Biochemist: The target is jasmonate O-methyltransferase from Malpighiales, possibly just one domain of it, and the binder is a 93-residue minibinder.

The target sequence: MIPGGCMVLTIYGRDENNDSSVKHSPTIWEFFGMMLNDMVLEGLIEESKLDSFNIPFYGALAEEVRDLIQAEGSFTIKRLESFHVSWDASIDDRYRDTMDKYTKGKFVAKRMRAIMESILARHFGDEIVDVLFQRFSIKIGEYMETVNGEYNNHVVSMAKA

The starting design: SNLEVKVKIFKDGDDYTVDVELKDDDETLVKAKAKIDFDKDGKSLIKIKGKDGKSYLNLNLKPLSDNYFSVFPQYVDKNGQRTFFFVAVKVKR

The two are predicted to dock like this:
Amino acid sequence: MIPGGCMVLTIYGRDENNDSSVKHSPTIWEFFGMMLNDMVLEGLIEESKLDSFNIPFYGALAEEVRDLIQAEGSFTIKRLESFHVSWDASIDDRYRDTMDKYTKGKFVAKRMRAIMESILARHFGDEIVDVLFQRFSIKIGEYMETVNGEYNNHVVSMAKA
Amino acid sequence: SNLEVKVKIFKDGDDYTVDVELKDDDETLVKAKAKIDFDKDGKSLIKIKGKDGKSYLNLNLKPLSDNYFSVFPQYVDKNGQRTFFFVAVKVKR
């Protein structure tokens, strides 16, 4: 990137709150866990594989993002904003309110498969991924009928220093 | 129920330790300290027996850098039901 170049990043985040304390709450990751546990109970996945499963993502505080960029030193932050985004935010607003739950589930599952497929395949095996996301699509669609699921995100714009 | 997990990770020299507490409202279900030992893939799984002797908490810890961990705690109650948490932890000195 040449001097004066500009970049915008969207980063998975968390709100400024308790510094290592988490109440159980409905998140997309908890939903993954519940679905994987159902598959364990049905004998499709070994319990020991679920016991050892980890999701290698970090929901950063805005302060942590700022500190990391400043410590790296290649860029000057121009703007940093934080906001919540619905799990189904990729669905066009014109259709979202009238779309049936199973079609919504397919959109969310497609996005989550793009993010998680290699992680799940490497840990549980390639052979379970299709059935996992077929189940995910149906169950997340049903779940979103009663839960308004959201992500926390930070958007940072920065210029090459 | 109102489950809440608190995870602290400390670095002392080259060693990492974790301090964990799981509560249901005011009742402590799990409380422990442990040294974090990493497997060949750079991950750690620490299984901690609950105070009732039948439940347990799995701590799935992955360092993302020297200062940040991703932790995916799983509480398994006496009936085998799992509650999942997703915790971002900044290492303390």

Where do they meet?

Structural biologist: The binder lays its strands against a target loop running from Phe53 to Gly59. Nearby target helices contribute Trp29, Gly33, Leu50 and the acidic Glu47 and Asp51, and another target loop, around Ser20, borders the site. Every structure and effect here comes from computer prediction, and none is measured.

Biochemist: How does the mutant E4R+V7I+N60Q+F84Y compare with the start?

Structural biologist: Binder Glu4 touches target Ser21 and Lys23, and binder Val7 pairs backbones with target Ser20. The binder's Asn60 lies along target Asp51 to Asn54, and its Phe84 rests on target Glu30, Gly33 and Leu50. The mutant is predicted to bind much more weakly, so the start remains the incumbent, the best design so far. No reliable pose emerges, and no single edit can be blamed.

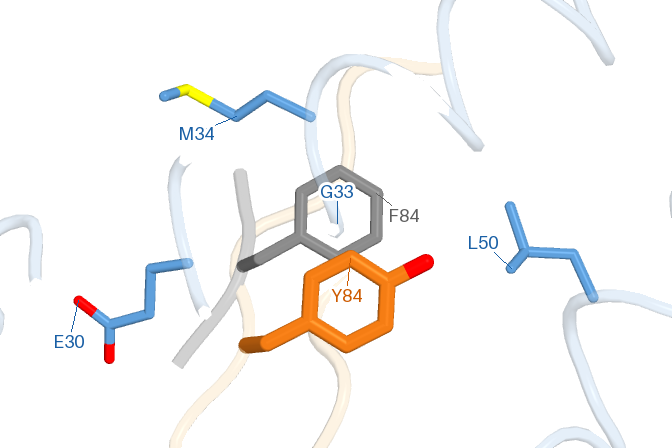
F84Y is shown near target Glu30, Gly33, Met34 and Leu50, with the old side chain gray, the new one orange and target residues blue. The close-ups each come from a single predicted structure, whose polar contacts are dashed; the text counts only contacts that most of the models share.

Biochemist: What about R82W+F84L?

Structural biologist: Besides replacing Phe84, this removes binder Arg82, which forms salt bridges with target Glu47 and Asp51 and a hydrogen bond to target Asn37. Predicted binding is far weaker, and the binder's placement is uncertain. Losing a positive charge beside acidic residues could matter, as could losing the phenyl ring.

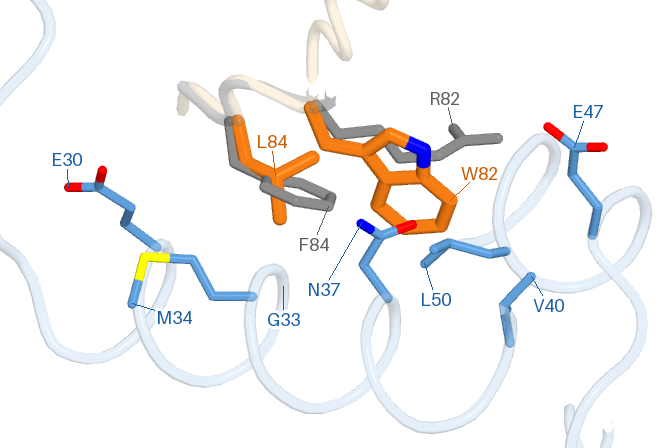
R82W+F84L is overlaid on the incumbent's pose, near target Gly33, Asn37, Glu47 and Leu50.

Biochemist: And E4A+R82K?

Structural biologist: Binder Glu4 hydrogen-bonds to target Ser21, while Arg82 faces that acidic patch. This mutant, too, is predicted to bind much more weakly, with no dependable pose. Lysine keeps the charge, so arginine's reach and branched tip may count, though E4A confounds the comparison.

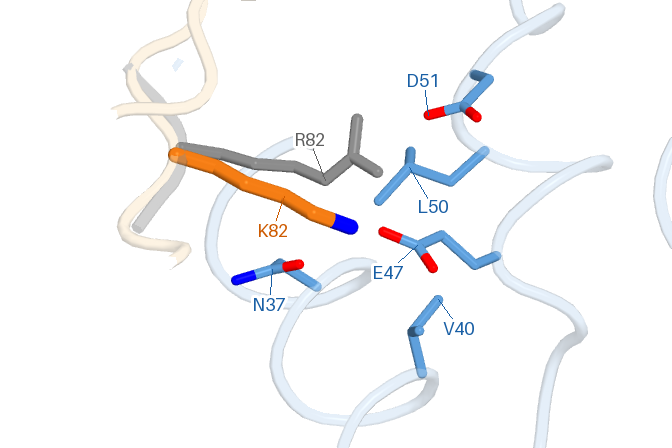
R82K is overlaid on the incumbent's pose, near target Asn37, Glu47 and Asp51.

Biochemist: What does N60K do?

Structural biologist: Asn60, on the binder's fifth strand, hydrogen-bonds to the backbone of target Asp51 and nestles against Ser52, Phe53 and Asn54. With lysine, the design is predicted to bind more weakly. Lys60 bonds to the target backbone at Asp51 and Phe53, but the pose shifts. Binder Lys47 and Tyr56 reach target Asp51, while binder Leu45 and Lys62 lose their packing. The new polar contacts apparently fail to repay the lost fit.

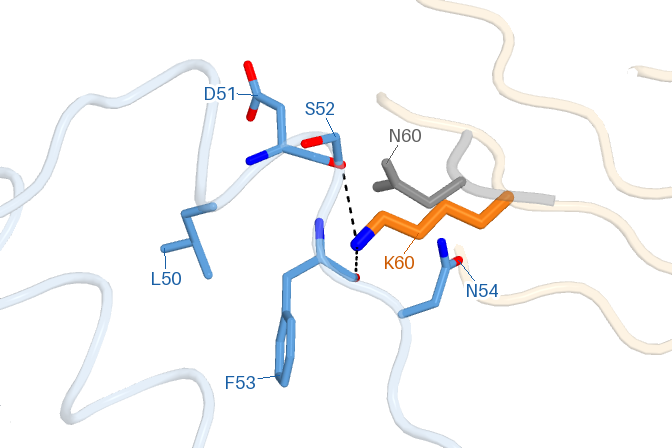
N60K is shown beside target Leu50 through Asn54.

Biochemist: How about K62T?

Structural biologist: Lys62, on the same binder strand, leans on target Pro56. The mutant is predicted to bind more tightly and becomes the incumbent. Thr62 hydrogen-bonds to target Asn54, although binder Phe86 loses touch with target Tyr12. A short side chain with a hydroxyl probably suits this loop better than a long, flexible one.

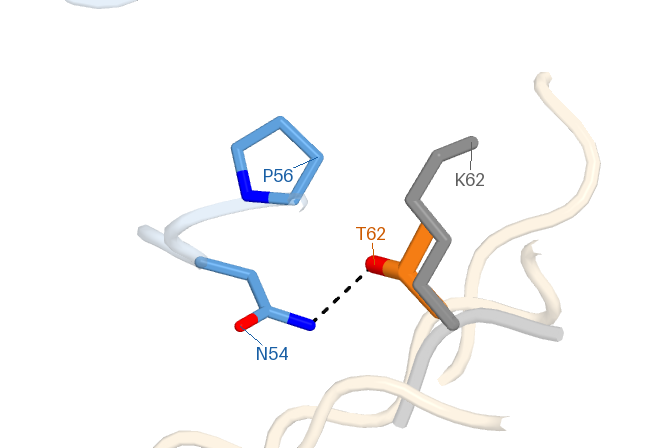
K62T is shown with target Asn54 and Pro56.

Biochemist: What happens with F84G?

Structural biologist: In the incumbent, binder Phe84 covers target Glu30, Gly33, Met34, Asn37 and Leu50. Predicted binding weakens sharply, and no trustworthy pose remains. Target Gly33 has no side chain, so it likely leaves a hollow on the helix that the ring fills and another glycine cannot.

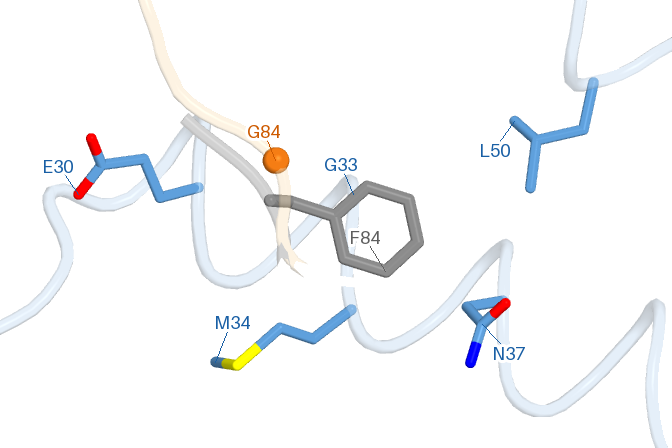
F84G is shown against target Glu30, Gly33, Met34, Asn37 and Leu50.

Biochemist: And N60Y+F72L?

Structural biologist: Binder Asn60 and Phe72 both contact target Phe53 and Asn54, with Phe72 also reaching target Ile55. The pair is predicted to bind far more weakly. Without a credible pose, I can only suggest crowding by tyrosine, poorer packing by leucine, or both.

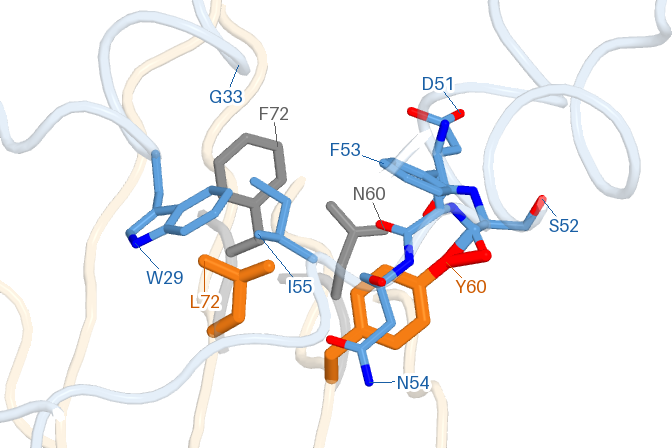
N60Y+F72L is shown with target Trp29 and Asp51 through Ile55.

Biochemist: What comes of N58Y+L64I?

Structural biologist: Binder Asn58 hydrogen-bonds to target Asp51, and binder Leu64 sits against target Pro56 and Tyr58. Tighter binding is predicted, so both edits join the incumbent. The binder's new Tyr58 keeps the hydrogen bond and adds packing against Asp51, while Ile64 keeps leucine's partners. Some contacts with target Lys23 and His24 disappear. A closer fit along the fifth strand may explain the gain, but neither edit is isolated.

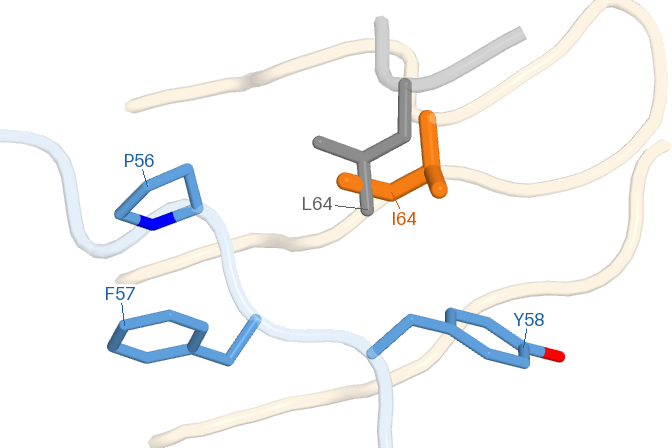
L64I is shown beside target Pro56, Phe57 and Tyr58.

Biochemist: How does Y68W fare?

Structural biologist: Tyr68, on the binder's sixth strand, lies against target Tyr58 and Glu64. The mutant is predicted to bind much more weakly. Trp68 touches target Arg14 instead, and the binder's first strand recovers some contacts. The larger ring probably cannot settle where tyrosine does.

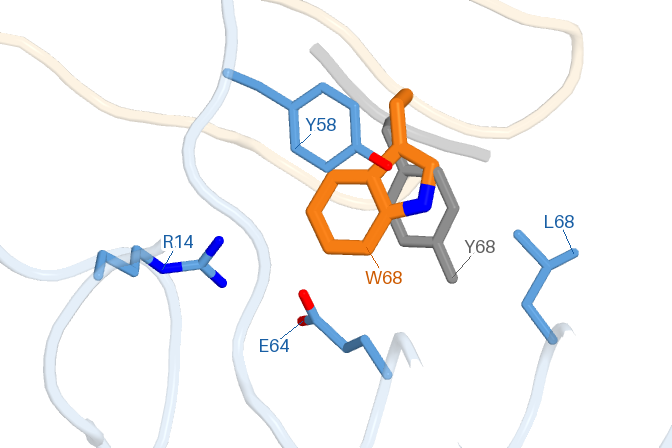
Y68W is shown among target Arg14, Tyr58, Glu64 and Leu68.

Biochemist: What about K43Y+F85K+F86M+A88N?

Structural biologist: In the binder's loops, Lys43 has no consistent partner, Phe85 grazes target Glu30, and Phe86 contacts target Tyr12, Trp29, Ile55 and Phe57. Binder Ala88 meets target Arg14 and Tyr58. This mutant is predicted to bind more tightly, and all four edits carry forward. Tyr43 now rests on target Asn54, Lys85 stays peripheral, and Met86 retains target Trp29 and Ile55. Asn88 adds hydrogen bonds to the target backbone at Phe57 and Gly59. Several of these changes could contribute.

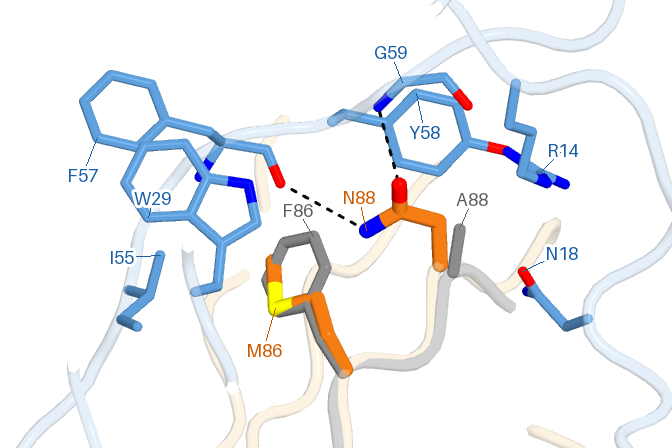
F86M+A88N is shown with target Arg14, Trp29, Ile55 and Phe57 through Gly59.

Biochemist: And F84Y by itself?

Structural biologist: Binder Phe84 still spans the target surface around Gly33 and Leu50. With the added hydroxyl, the design is predicted to bind far more weakly. Tyr84 bonds to the backbone of target Phe53 but leaves Glu30, Met34 and Asn37, and binder Tyr43 and Asn60 lose contacts with the loop. Accommodating the hydroxyl seems to displace the ring and disturb the surrounding fit.

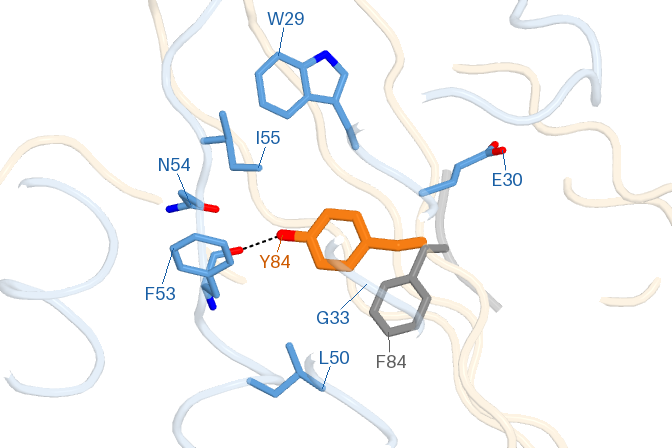
F84Y is shown near target Glu30, Gly33, Leu50 and Phe53.

Biochemist: What does the reversion N88A do?

Structural biologist: Binder Asn88 touches target Arg14 and Tyr58 and bonds to the loop's backbone. Predicted binding is essentially unchanged, and the incumbent keeps asparagine. Alanine preserves the packing without the hydrogen bonds, so those look dispensable, and the earlier gain probably owes more to the accompanying edits.

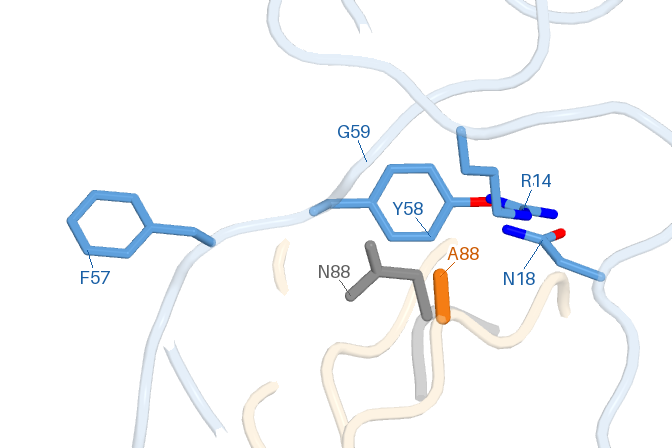
N88A is shown with target Arg14, Phe57, Tyr58 and Gly59.

Biochemist: And E4N?

Structural biologist: Glu4, on the binder's first strand, now rests against target Ser20. The mutant is predicted to bind about as tightly as the incumbent, which stays. Asn4 has no lasting contact, suggesting that this edge position contributes little.

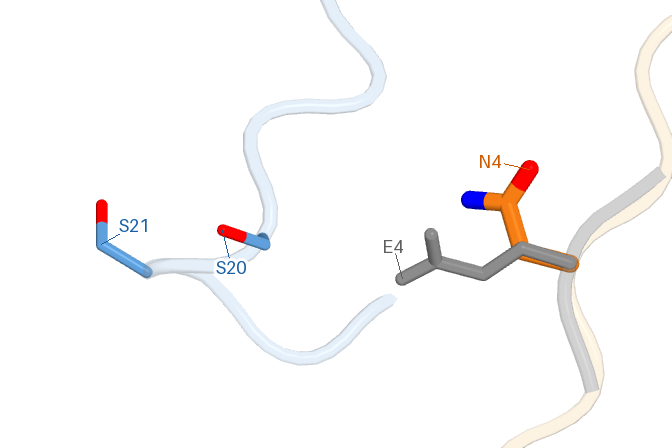
E4N is shown beside target Ser20 and Ser21.

Biochemist: How about V5L+Y43H+S70D+N88Q?

Structural biologist: Binder Val5 skims target Ser20, Tyr43 meets target Asn54, and Asn88 meets target Arg14 and Tyr58. Binder Ser70 hydrogen-bonds to the target backbone at Ile55 and Phe57. Much weaker binding is predicted, with no settled pose. S70D is a plausible cause, since charged aspartate cannot donate a hydrogen bond as serine does, but the other edits may share the blame.

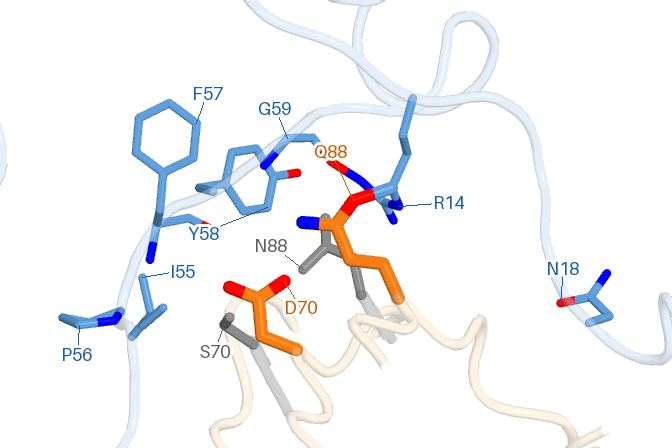
S70D+N88Q is shown with target Arg14 and Ile55 through Gly59.

Biochemist: What happens with L45V+Y68H+F69L+F84L?

Structural biologist: Binder Leu45 contacts target Asp51 and Ser52, and binder Tyr68 contacts target Tyr58, Glu64 and Leu68. The binder's Phe69 only brushes target Tyr58, while its Phe84 covers the helical patch. The mutant is predicted to bind more weakly. Among their target partners, Val45 keeps only Ser52, His68 only Tyr58, and Leu84 only Gly33, while Leu69 remains marginal. The smaller side chains likely give up too much packing, despite a hydrogen bond gained between binder Arg82 and target Asn37.

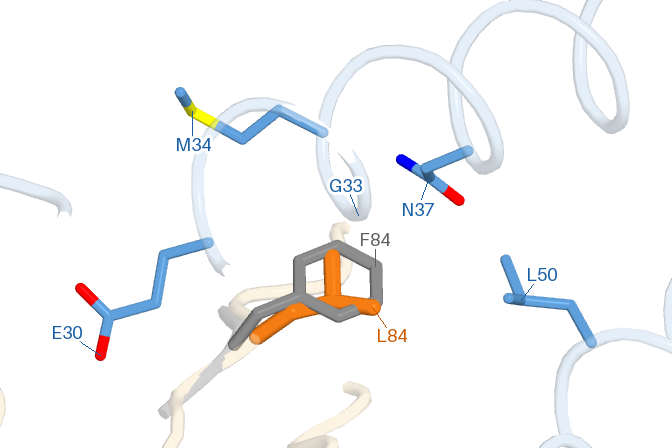
F84L is shown against target Glu30, Gly33, Met34, Asn37 and Leu50.

Biochemist: And Q74V+R82Q+K85S+V89Y?

Structural biologist: Binder Gln74 bonds to the backbone of target Leu50, and binder Arg82 pairs with target Glu47 and Asp51. Binder Lys85 and Val89 hardly reach target Glu30 and Tyr58, respectively. Predicted binding is far weaker, and the arrangement is too uncertain to read. Neutral glutamine cannot form arginine's salt bridges, which may be part of the reason.

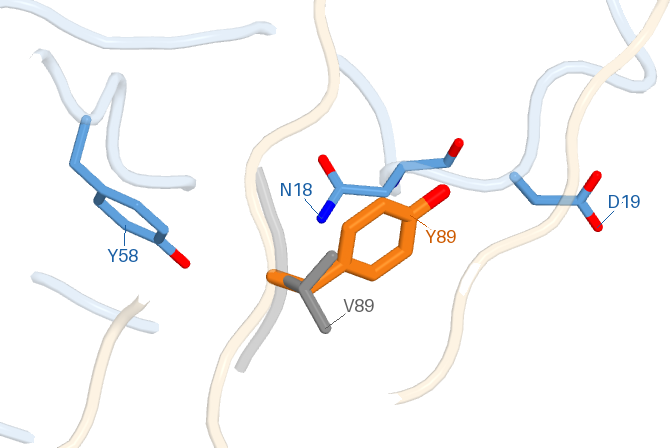
V89Y is overlaid on the incumbent's pose, near target Asn18, Asp19 and Tyr58.

Biochemist: What about V5I+N88I?

Structural biologist: Binder Val5 lightly touches target Ser20, and binder Asn88 sits by target Arg14 and Tyr58. This mutant is predicted to bind much more weakly. Ile5 bonds through its backbone to Ser20, and Ile88 keeps the packing without the hydrogen bonds. Alanine lacks those bonds too, so their loss is a poor explanation. Binder Tyr43, Leu61 and Thr62 lose contacts with target Asn54 or Pro56, hinting that added bulk at either position unsettles the fit.

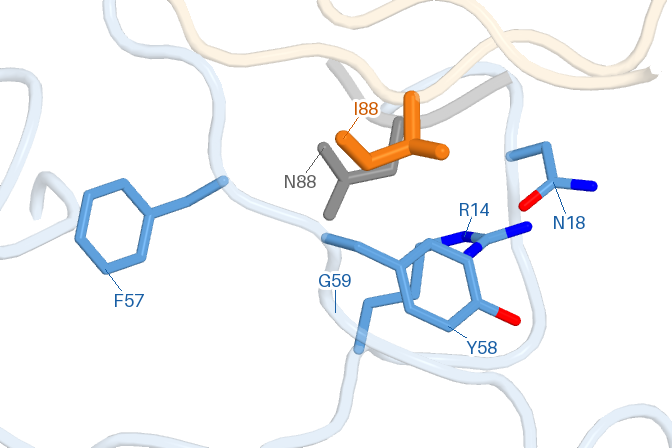
N88I is shown with target Arg14, Phe57, Tyr58 and Gly59.

Biochemist: How does E4A+Y43W+F69L+Q74V fare?

Structural biologist: Binder Glu4, Tyr43 and Gln74 contact target Ser20, Asn54 and Leu50, respectively, and binder Phe69 grazes target Tyr58. The mutant is predicted to bind far more weakly. Trp43 still meets Asn54, and Ala4 and Leu69 make only glancing contact. Val74 loses hold of the target, and binder Arg82 leaves Leu50, amid other small rearrangements. Losing glutamine's hydrogen bond to the backbone may matter, though Q74V never appears alone.

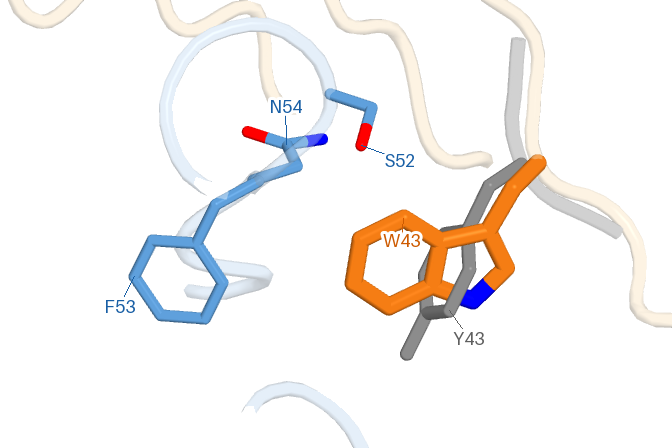
Y43W is shown beside target Ser52, Phe53 and Asn54.

Biochemist: Which design is best overall?

Structural biologist: The incumbent carrying K43Y+N58Y+K62T+L64I+F85K+F86M+A88N. It is predicted to bind much more tightly than the start, and its interface is modelled with confidence.

Its sequence: SNLEVKVKIFKDGDDYTVDVELKDDDETLVKAKAKIDFDKDGYSLIKIKGKDGKSYLYLNLTPISDNYFSVFPQYVDKNGQRTFKMVNVKVKR

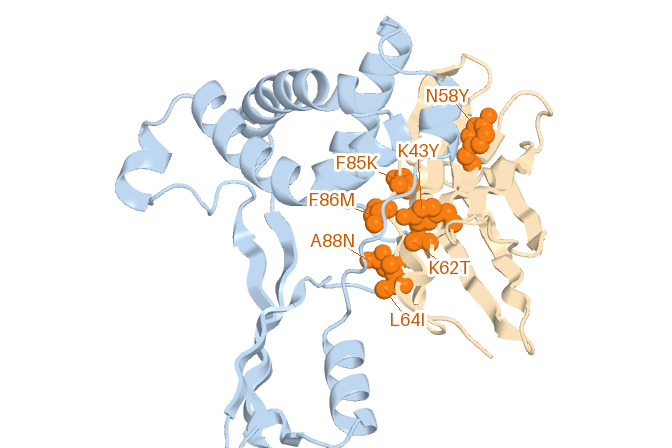
The whole final complex is shown with the target pale blue, the binder pale orange and the side chains that differ from the start as orange spheres.

Biochemist: So what does this target want from a binder?

Structural biologist: The predictions favor phenylalanine at binder position 84, over target Gly33 and Leu50, and tyrosine at 68, against target Tyr58. Along the target loop, they favor compact hydrogen-bonding side chains, namely binder Asn60 and Thr62. Single edits support all of these.

Combined edits suggest, less firmly, keeping binder Arg82 for target Glu47 and Asp51, binder Ser70 and Gln74 for the target backbone, and binder Phe72 for hydrophobic packing. Binder Tyr43, Tyr58, Ile64 and Met86 belong to favorable combinations, without individual credit. Position 4 tolerates asparagine, and 88 accepts alanine or asparagine.

The predictions argue against removing the ring at 84 or adding a hydroxyl to it, against tryptophan at 68, and against lysine at 60. A new hydrogen bond appears to be a poor trade here when it costs existing packing.